# Nanobody substitutions against an Agrilactobacillus EH domain-containing protein

The target was an EH domain-containing protein from Agrilactobacillus, possibly a single domain of it.

Target sequence: MELKQVLKIPATFFYSMIINPVLYDASRYTGHRVRVDQLQGMQYTRKTSENNDDKITITKVIPNRNYTYTSEIGSAKTAVSYVLKPIDAESFQLIYSEKTAATSLWDRSKEKVRQFMSDNLRKRNLRRIWNQIEESY

Its binding site spanned helices near both ends of the chain and neighboring strands. The binder was a nanobody (VHH), and both chains were numbered sequentially, without an antibody numbering scheme.

Starting nanobody: QVQLVESGGGLVQAGGSLRLSCGASGTTEVIVIMGWYRQASGKQRELVASITLNGLTKYADSVKGRFTISRDNAKNTVYLQMNSLKPEDTAVYYCKASPLTSSGFDSYWGQGTQVTVSS

In silico complex, binder last:
């Protein structure tokens, strides 16, 4: 799945809103303070709200331009990418991508249903989240 | 399921103070924005104050200098210190918690707590 949206806020502000929670999360689950320059290549395991293990691998961090990671929960692996293309000082284009794969027959059936619901509901929810970030500026 | 529990509302005379609290429970997700909204009878719900994970604050013009928002990230709790209260501040105050994560959670609202400022 891929979404594009123009946001009327600085790319730097939006990036801080997505990266600061990552820094907080990484620091509390690794037990030490994590800086932005330590994120790329980092792996850590966090807990979901359902108390499942979520293995995070941070694959790319380019300040204010790119954040890419993978999330592994059970047999499901999701790759997420944020790409920020500045338009001017107060606006940018967000290019968000998300792809989930599963490897078992049971997981494929559950993934197909979740992906169908995800494409309809998730797009609306993601845009709603980004609008809230924009409004918080 | 995330639950927000508000406290600290009540009846106070003009010029008085109240402190609202709102604790969030039932989630391991980082709550990126927490805030307070209010709705007076017959009016739309409006932002009072918000605070980000790293402490950036935003206030409605009508409360600036009188209200102070703060949060305790470890407790998932947001506070609103309301000083120099006016009858115009009378409203139901709602806590809002916004995880703003890629897992698709939108926002959560408390049940509201009544603040009544008498003249």
């Amino acid at each position: 799945m891929e979404l594009k949206q123009v946001l009327k806020i600085p790319a730097t502000f939006f990036y801080s809103m997505i990266i600061n929670p990552v820094l907080y999360d990484a620091s509390r689950y690794t037990g030490h303070r994590v800086r932005v320059d330590q994120l790329q290549g980092m792996q850590y395991t966090r807990k979901t709200s359902e108390n499942n293990d979520d293995k995070i691998t941070i694959t790319k961090v380019i300040p204010n331009r790119n954040y890419t990671y993978t999330s592994e929960i059970g047999s499901a692996k999701t790759a997420v990418s944020y790409v920020l293309k500045p338009i001017d000082a107060e606006s940018f284009q967000l290019i968000y991508s998300e792809k989930t794969a599963a490897t078992s027959l049971w997981d494929r059936s559950k993934e197909k249903v979740r992906q169908f619901m995800s494409d309809n509901l998730r797009k609306r929810n993601l845009r709603r989240i980004w609008n809230q970030i924009e409004e918080s500026y | 399921q995330v639950q927000l529990v508000e406290s600290g509302g009540g009846l106070v005379q003009a010029g008085g103070s109240l402190r609202l609290s709102c604790g969030a429970s039932g989630t391991t997700e980082v709550i990126v924005i927490m805030g307070w909204y209010r709705q007076a009878s017959g009016k739309q719900r409006e932002l009072v104050a918000s605070i980000t994970l790293n402490g950036l604050t935003k206030y409605a013009d009508s409360v600036k200098g009188r209200f102070t928002i703060s949060r305790d990230n470890a407790k998932n709790t947001v506070y609103l210190q309301m000083n120099s209260l006016k009858p115009e501040d009378t409203a139901v105050y709602y806590c809002k918690a916004s995880p703003l994560t890629s897992s698709g959670f939108d926002s959560y609202w408390g049940q509201g707590t009544q603040v009544t400022v008498s003249s």

All structures and binding outcomes here were predicted, and none was measured. Each mutant was built from and compared with the baseline, the best design up to that point. Substitutions refer to the nanobody.

## 1. V32M/G104K

V32 in CDR1 rested on target P21, while G104 in CDR3 grazed target R122 and I129. The mutant came out far behind in the prediction. M32 added contacts with target M17 and I133, and K104 only brushed S49. Crowding or a lysine near the target's arginines may have been responsible, but neither substitution was tested alone.

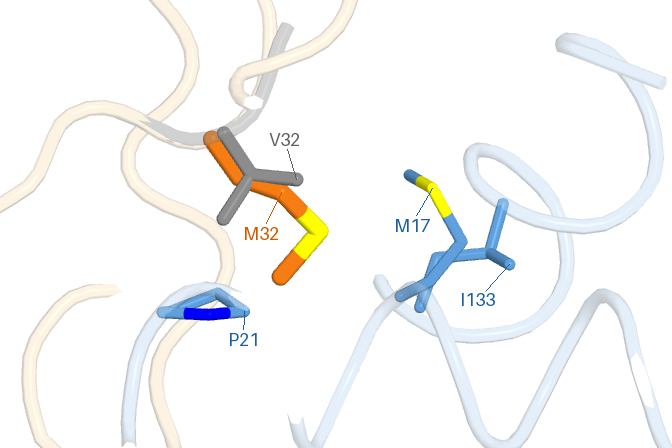
V32M beside target M17, P21 and I133, with the old side chain gray, the new one orange and target residues blue. Only one of the repeated predictions is pictured each time, with dashes for its possible hydrogen bonds; a bond that most other predictions lack is treated as absent in the text.

## 2. K58R

K58 in CDR2 hydrogen-bonded to the backbone of target E135. Computed binding went down sharply. R58 lay against target Y137 without that bond, and nanobody T28 lost its bond to target K47. The broader guanidinium group may have fitted poorly here despite preserving the charge.

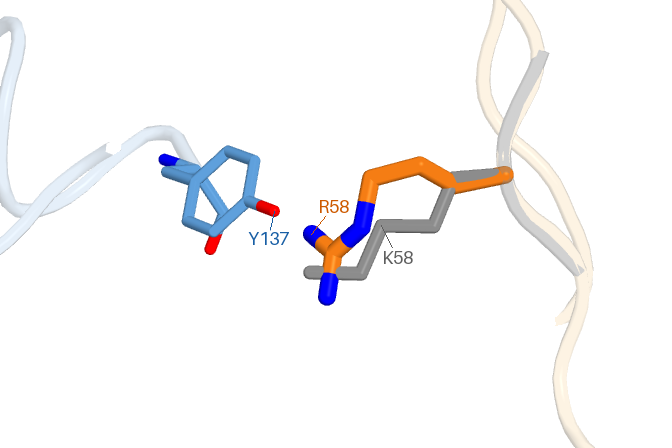
K58R near target Y137, with the old binder laid onto the new pose.

## 3. K58R/S102I

K58R was paired with a substitution at S102 in CDR3, which hydrogen-bonded to target Y69 and, through its backbone, to R122. The pair ranked far worse. R58 kept the E135 bond this time, while I102, lacking a polar group, lost Y69. Because K58R alone had ranked far worse, the isoleucine's contribution was unclear.

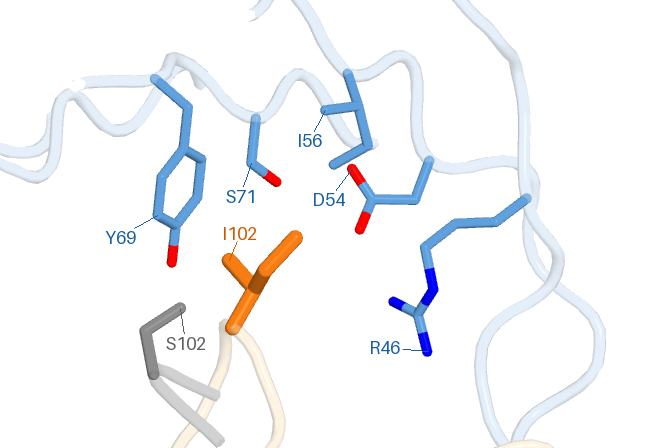
S102I near target R46, Y69 and S71, with the old binder laid onto the new pose.

## 4. S102Y

The serine bonded to target Y69 was next replaced by tyrosine alone. Computed binding stayed about level, and the baseline was kept. Y102 hydrogen-bonded to target E98 and leaned on E98 and R122, perhaps offsetting the lost Y69 bond.

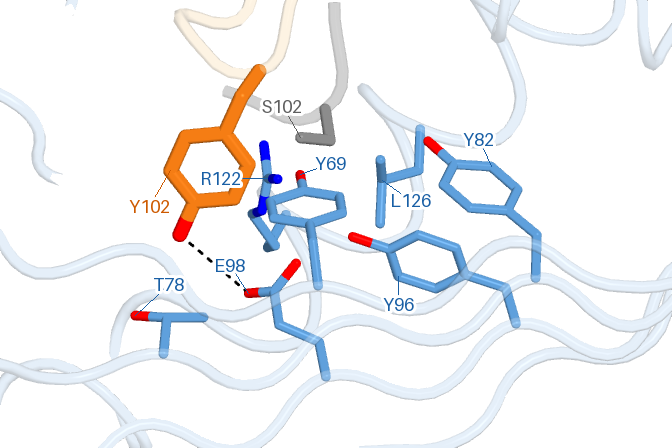
S102Y among target Y69, E98 and R122.

## 5. S102R

Arginine replaced the same serine, the partner of target Y69 and R122. This mutant came out ahead in the prediction and became the baseline. R102 kept both hydrogen bonds and reached target V80, while nanobody L100 gained contact with I133. Length combined with a hydrogen-bonding tip probably outweighed the nearby like charge of R122.

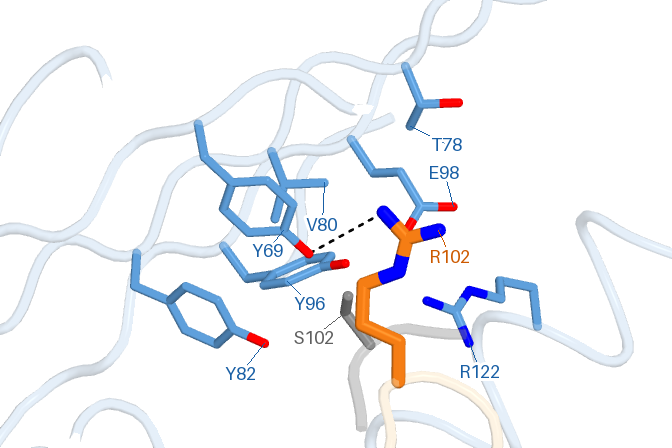
S102R among target Y69, V80, E98 and R122.

## 6. T52L/F105L

T52 in CDR2 skimmed target F13, whereas F105 in CDR3 nestled among target M17, I129, Q132 and I133. The substitutions were predicted to destabilize the complex greatly. L52 made only glancing contacts, and L105 lost both isoleucines. Leucine may have underfilled this hydrophobic patch, although T52L could also have contributed.

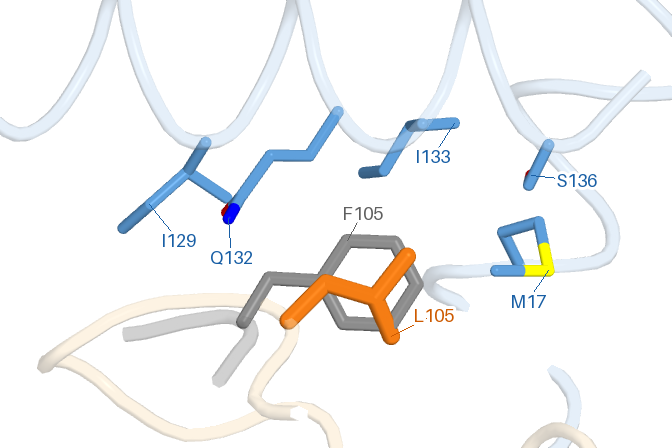
F105L beside target M17, I129, Q132 and I133.

## 7. S103D/G104A

In CDR3, the S103 backbone bonded to target N125, and G104 lightly touched N125 and I129. Computed binding went up, and both substitutions joined S102R in the baseline. D103 kept the backbone bond and formed a salt bridge with target R122, while A104 made little contact. Charge pairing and a stiffer loop were both plausible reasons, and the effects were not separated.

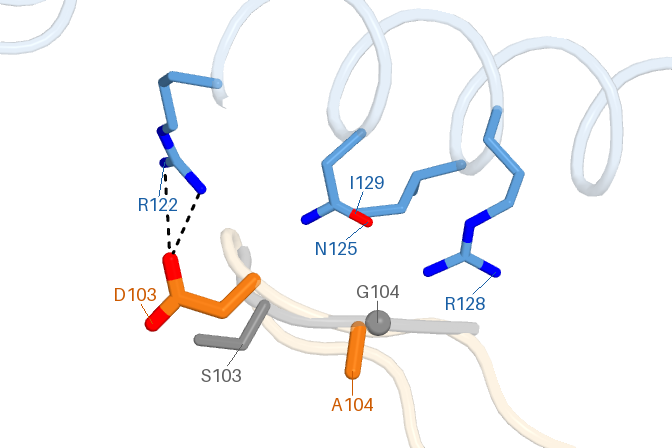
S103D/G104A near target R122, N125, R128 and I129.

## 8. V30N/K58L

V30 in CDR1 sat against target P21 and Y24. K58 by now contacted target Y137 and bonded to the backbone of S136 and Y137. The mutant ranked far worse. Neither new residue held a steady contact, the pose shifted, and nanobody E29 lost its salt bridge with target R46. Losing a nonpolar contact, a hydrogen-bond donor or both could have loosened the fit.

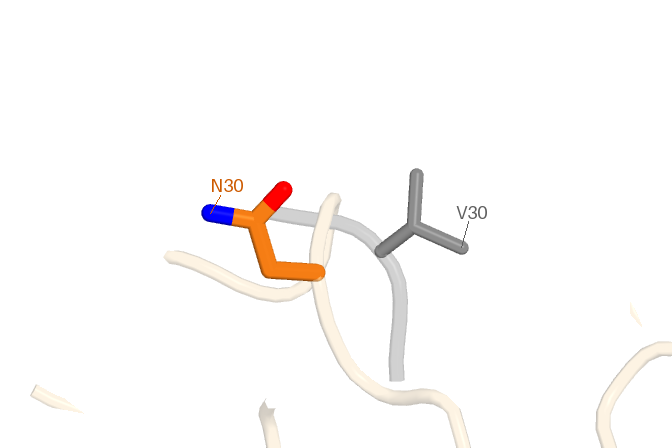
V30N, with the old binder laid onto the new pose and no target residue close enough to draw.

## 9. D106N

D106 in CDR3, initially salt-bridged to target R128, only grazed it in this baseline. The neutral amide came out behind in the prediction. N106 made the same marginal contact, so local contacts did not explain the result. Longer-range attraction to the target's arginines may have been lost.

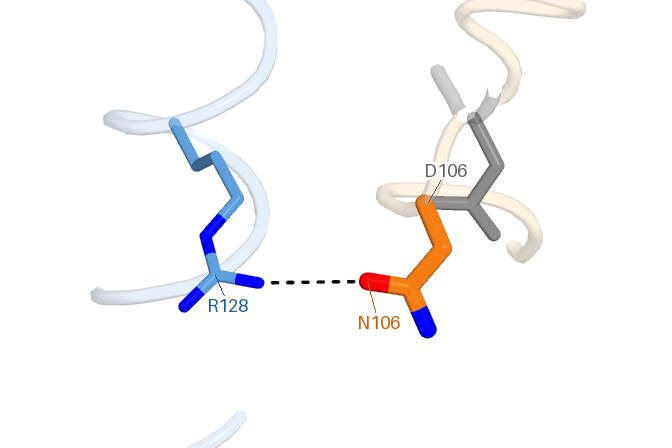
D106N near target R128.

## 10. R102G

R102 contacted target Y69, V80 and R122, and now also formed a salt bridge with E98. Removing its side chain was predicted to destabilize the complex. G102 retained only the backbone bond to R122, suggesting that arginine's reach to the target's strands mattered, although added loop flexibility could also have played a part.

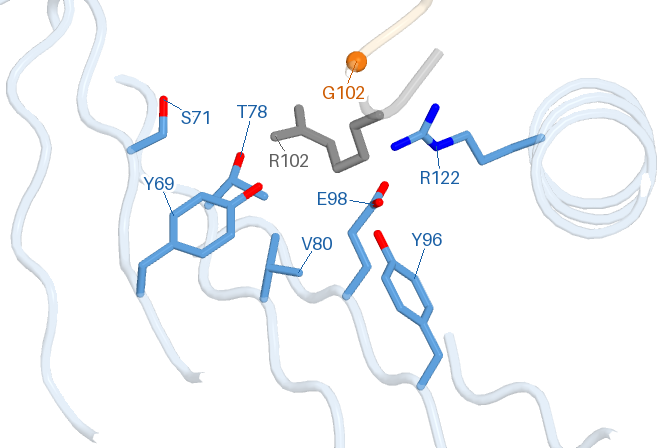
R102G among target Y69, V80, E98 and R122.

## 11. V32A/L53I

V32 touched target M17 and P21, and L53 in CDR2 lay along target N20 and P21. Computed binding fell steeply. A32 scarcely reached M17, while I53 kept the leucine's partners and added M17. Nanobody V30 also lost P21, and E29 sat close to the like-charged target D25. Disturbed packing along this helix was a likely cause, attributable to either substitution.

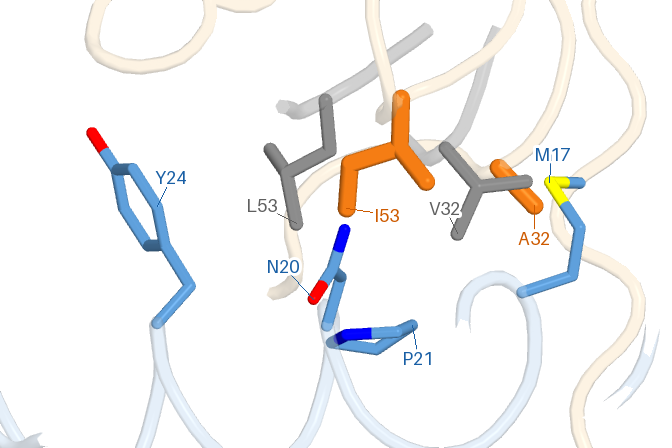
V32A/L53I beside target M17, N20, P21 and Y24.

## 12. V30I

V30, resting on target P21 and Y24, was lengthened by one carbon. The mutant ranked worse. I30 kept both contacts and added target D25, while nanobody F105 lost M17. Extra nonpolar bulk beside a carboxylate may have offered little while nudging other loops out of place.

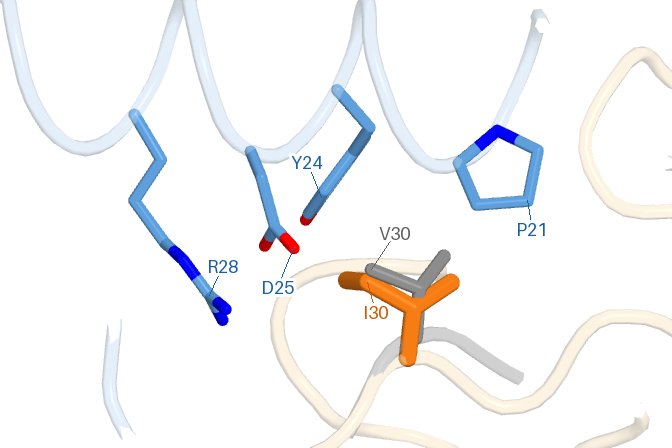
V30I beside target P21, Y24, D25 and R28.

## 13. L53V

L53, in contact with target N20 and P21, was shortened to valine. This substitution was predicted to destabilize the complex substantially. V53 exchanged N20 for M17, the pose shifted, and nanobody E29 lost target S49. Together with mutant 11, this suggested that branching next to the backbone suited the position poorly.

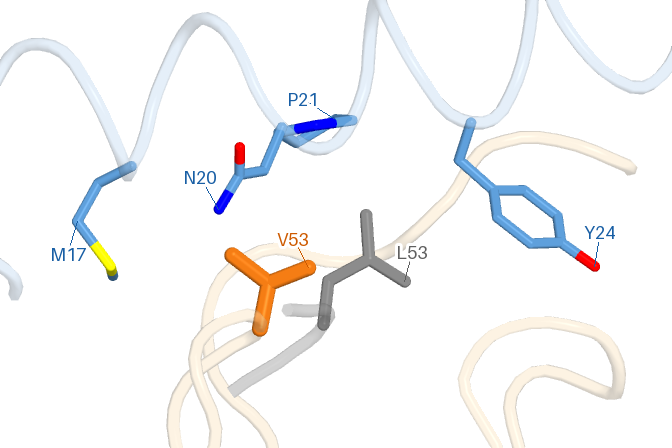
L53V beside target M17, N20, P21 and Y24.

## 14. V32F/R102E

V32 lay against target M17 and P21, while R102 engaged target Y69, V80, E98 and R122. The mutant came out far behind in the prediction. Its pose was too uncertain for contacts to be assigned. The phenyl ring may have been too large, or E102 may have been repelled by target E98.

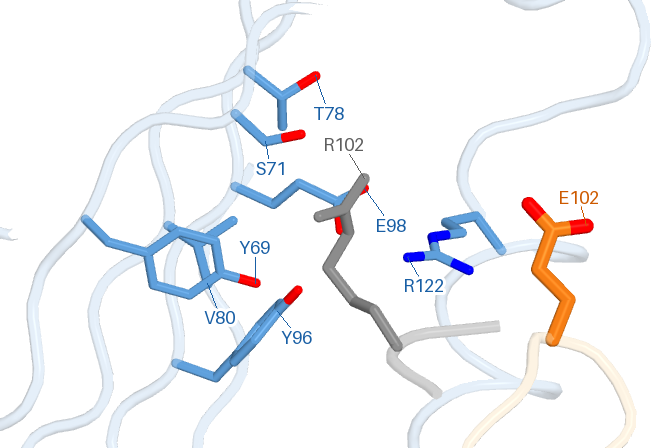
R102E near target Y69, V80, E98 and R122, with the variant laid onto the earlier design's pose.

## 15. L100T

L100 in CDR3 pressed against target I133. With threonine there, computed binding dropped markedly. T100 merely brushed target M17, and nanobody F105 lost its backbone bond to Q132. The shorter, more polar side chain probably left the hydrophobic surface poorly covered.

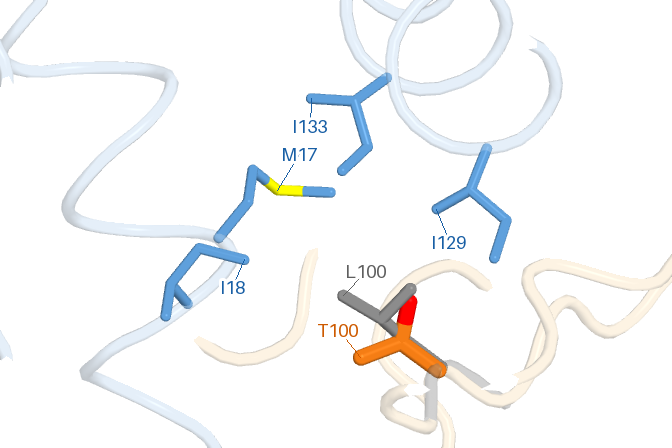
L100T near target M17, I18, I129 and I133.

## Final design and target preferences

The best design was mutant 7, carrying S102R/S103D/G104A. It ranked far better than the starting nanobody and had a confidently predicted interface.

Final nanobody: QVQLVESGGGLVQAGGSLRLSCGASGTTEVIVIMGWYRQASGKQRELVASITLNGLTKYADSVKGRFTISRDNAKNTVYLQMNSLKPEDTAVYYCKASPLTRDAFDSYWGQGTQVTVSS

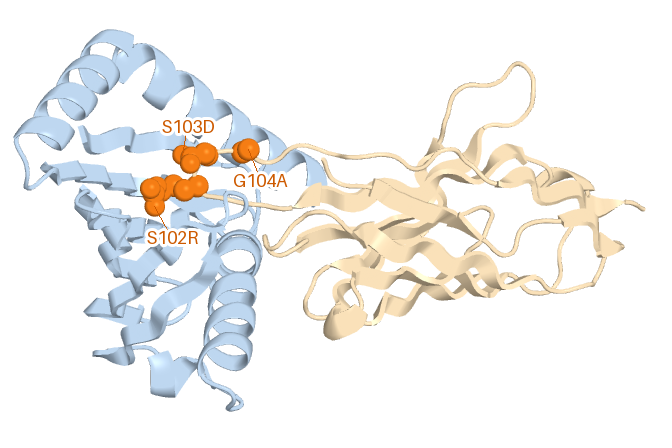
The final complex, with the target pale blue, the nanobody pale orange and side chains differing from the start as orange spheres.

The predictions favored closely fitted nonpolar side chains on the target's helices: nanobody V30, V32 and L53 around target P21, L100 on I133, and F105 among M17, I129 and I133. Polar partners surrounded this core. They included a long, positive R102 reaching target Y69 and E98, acidic D103 beside R122 (tested only with A104), acidic D106 near R128, and K58 at the target's C-terminal backbone. Nanobody T28 and E29, never substituted, bonded to the target strand containing R46.

The predictions argued against extra bulk at 30, valine at 53, arginine at 58, threonine at 100, glycine at 102 and neutralizing 106. Resizing 32 or shrinking 105 also looked unfavorable, although that evidence came only from double mutants.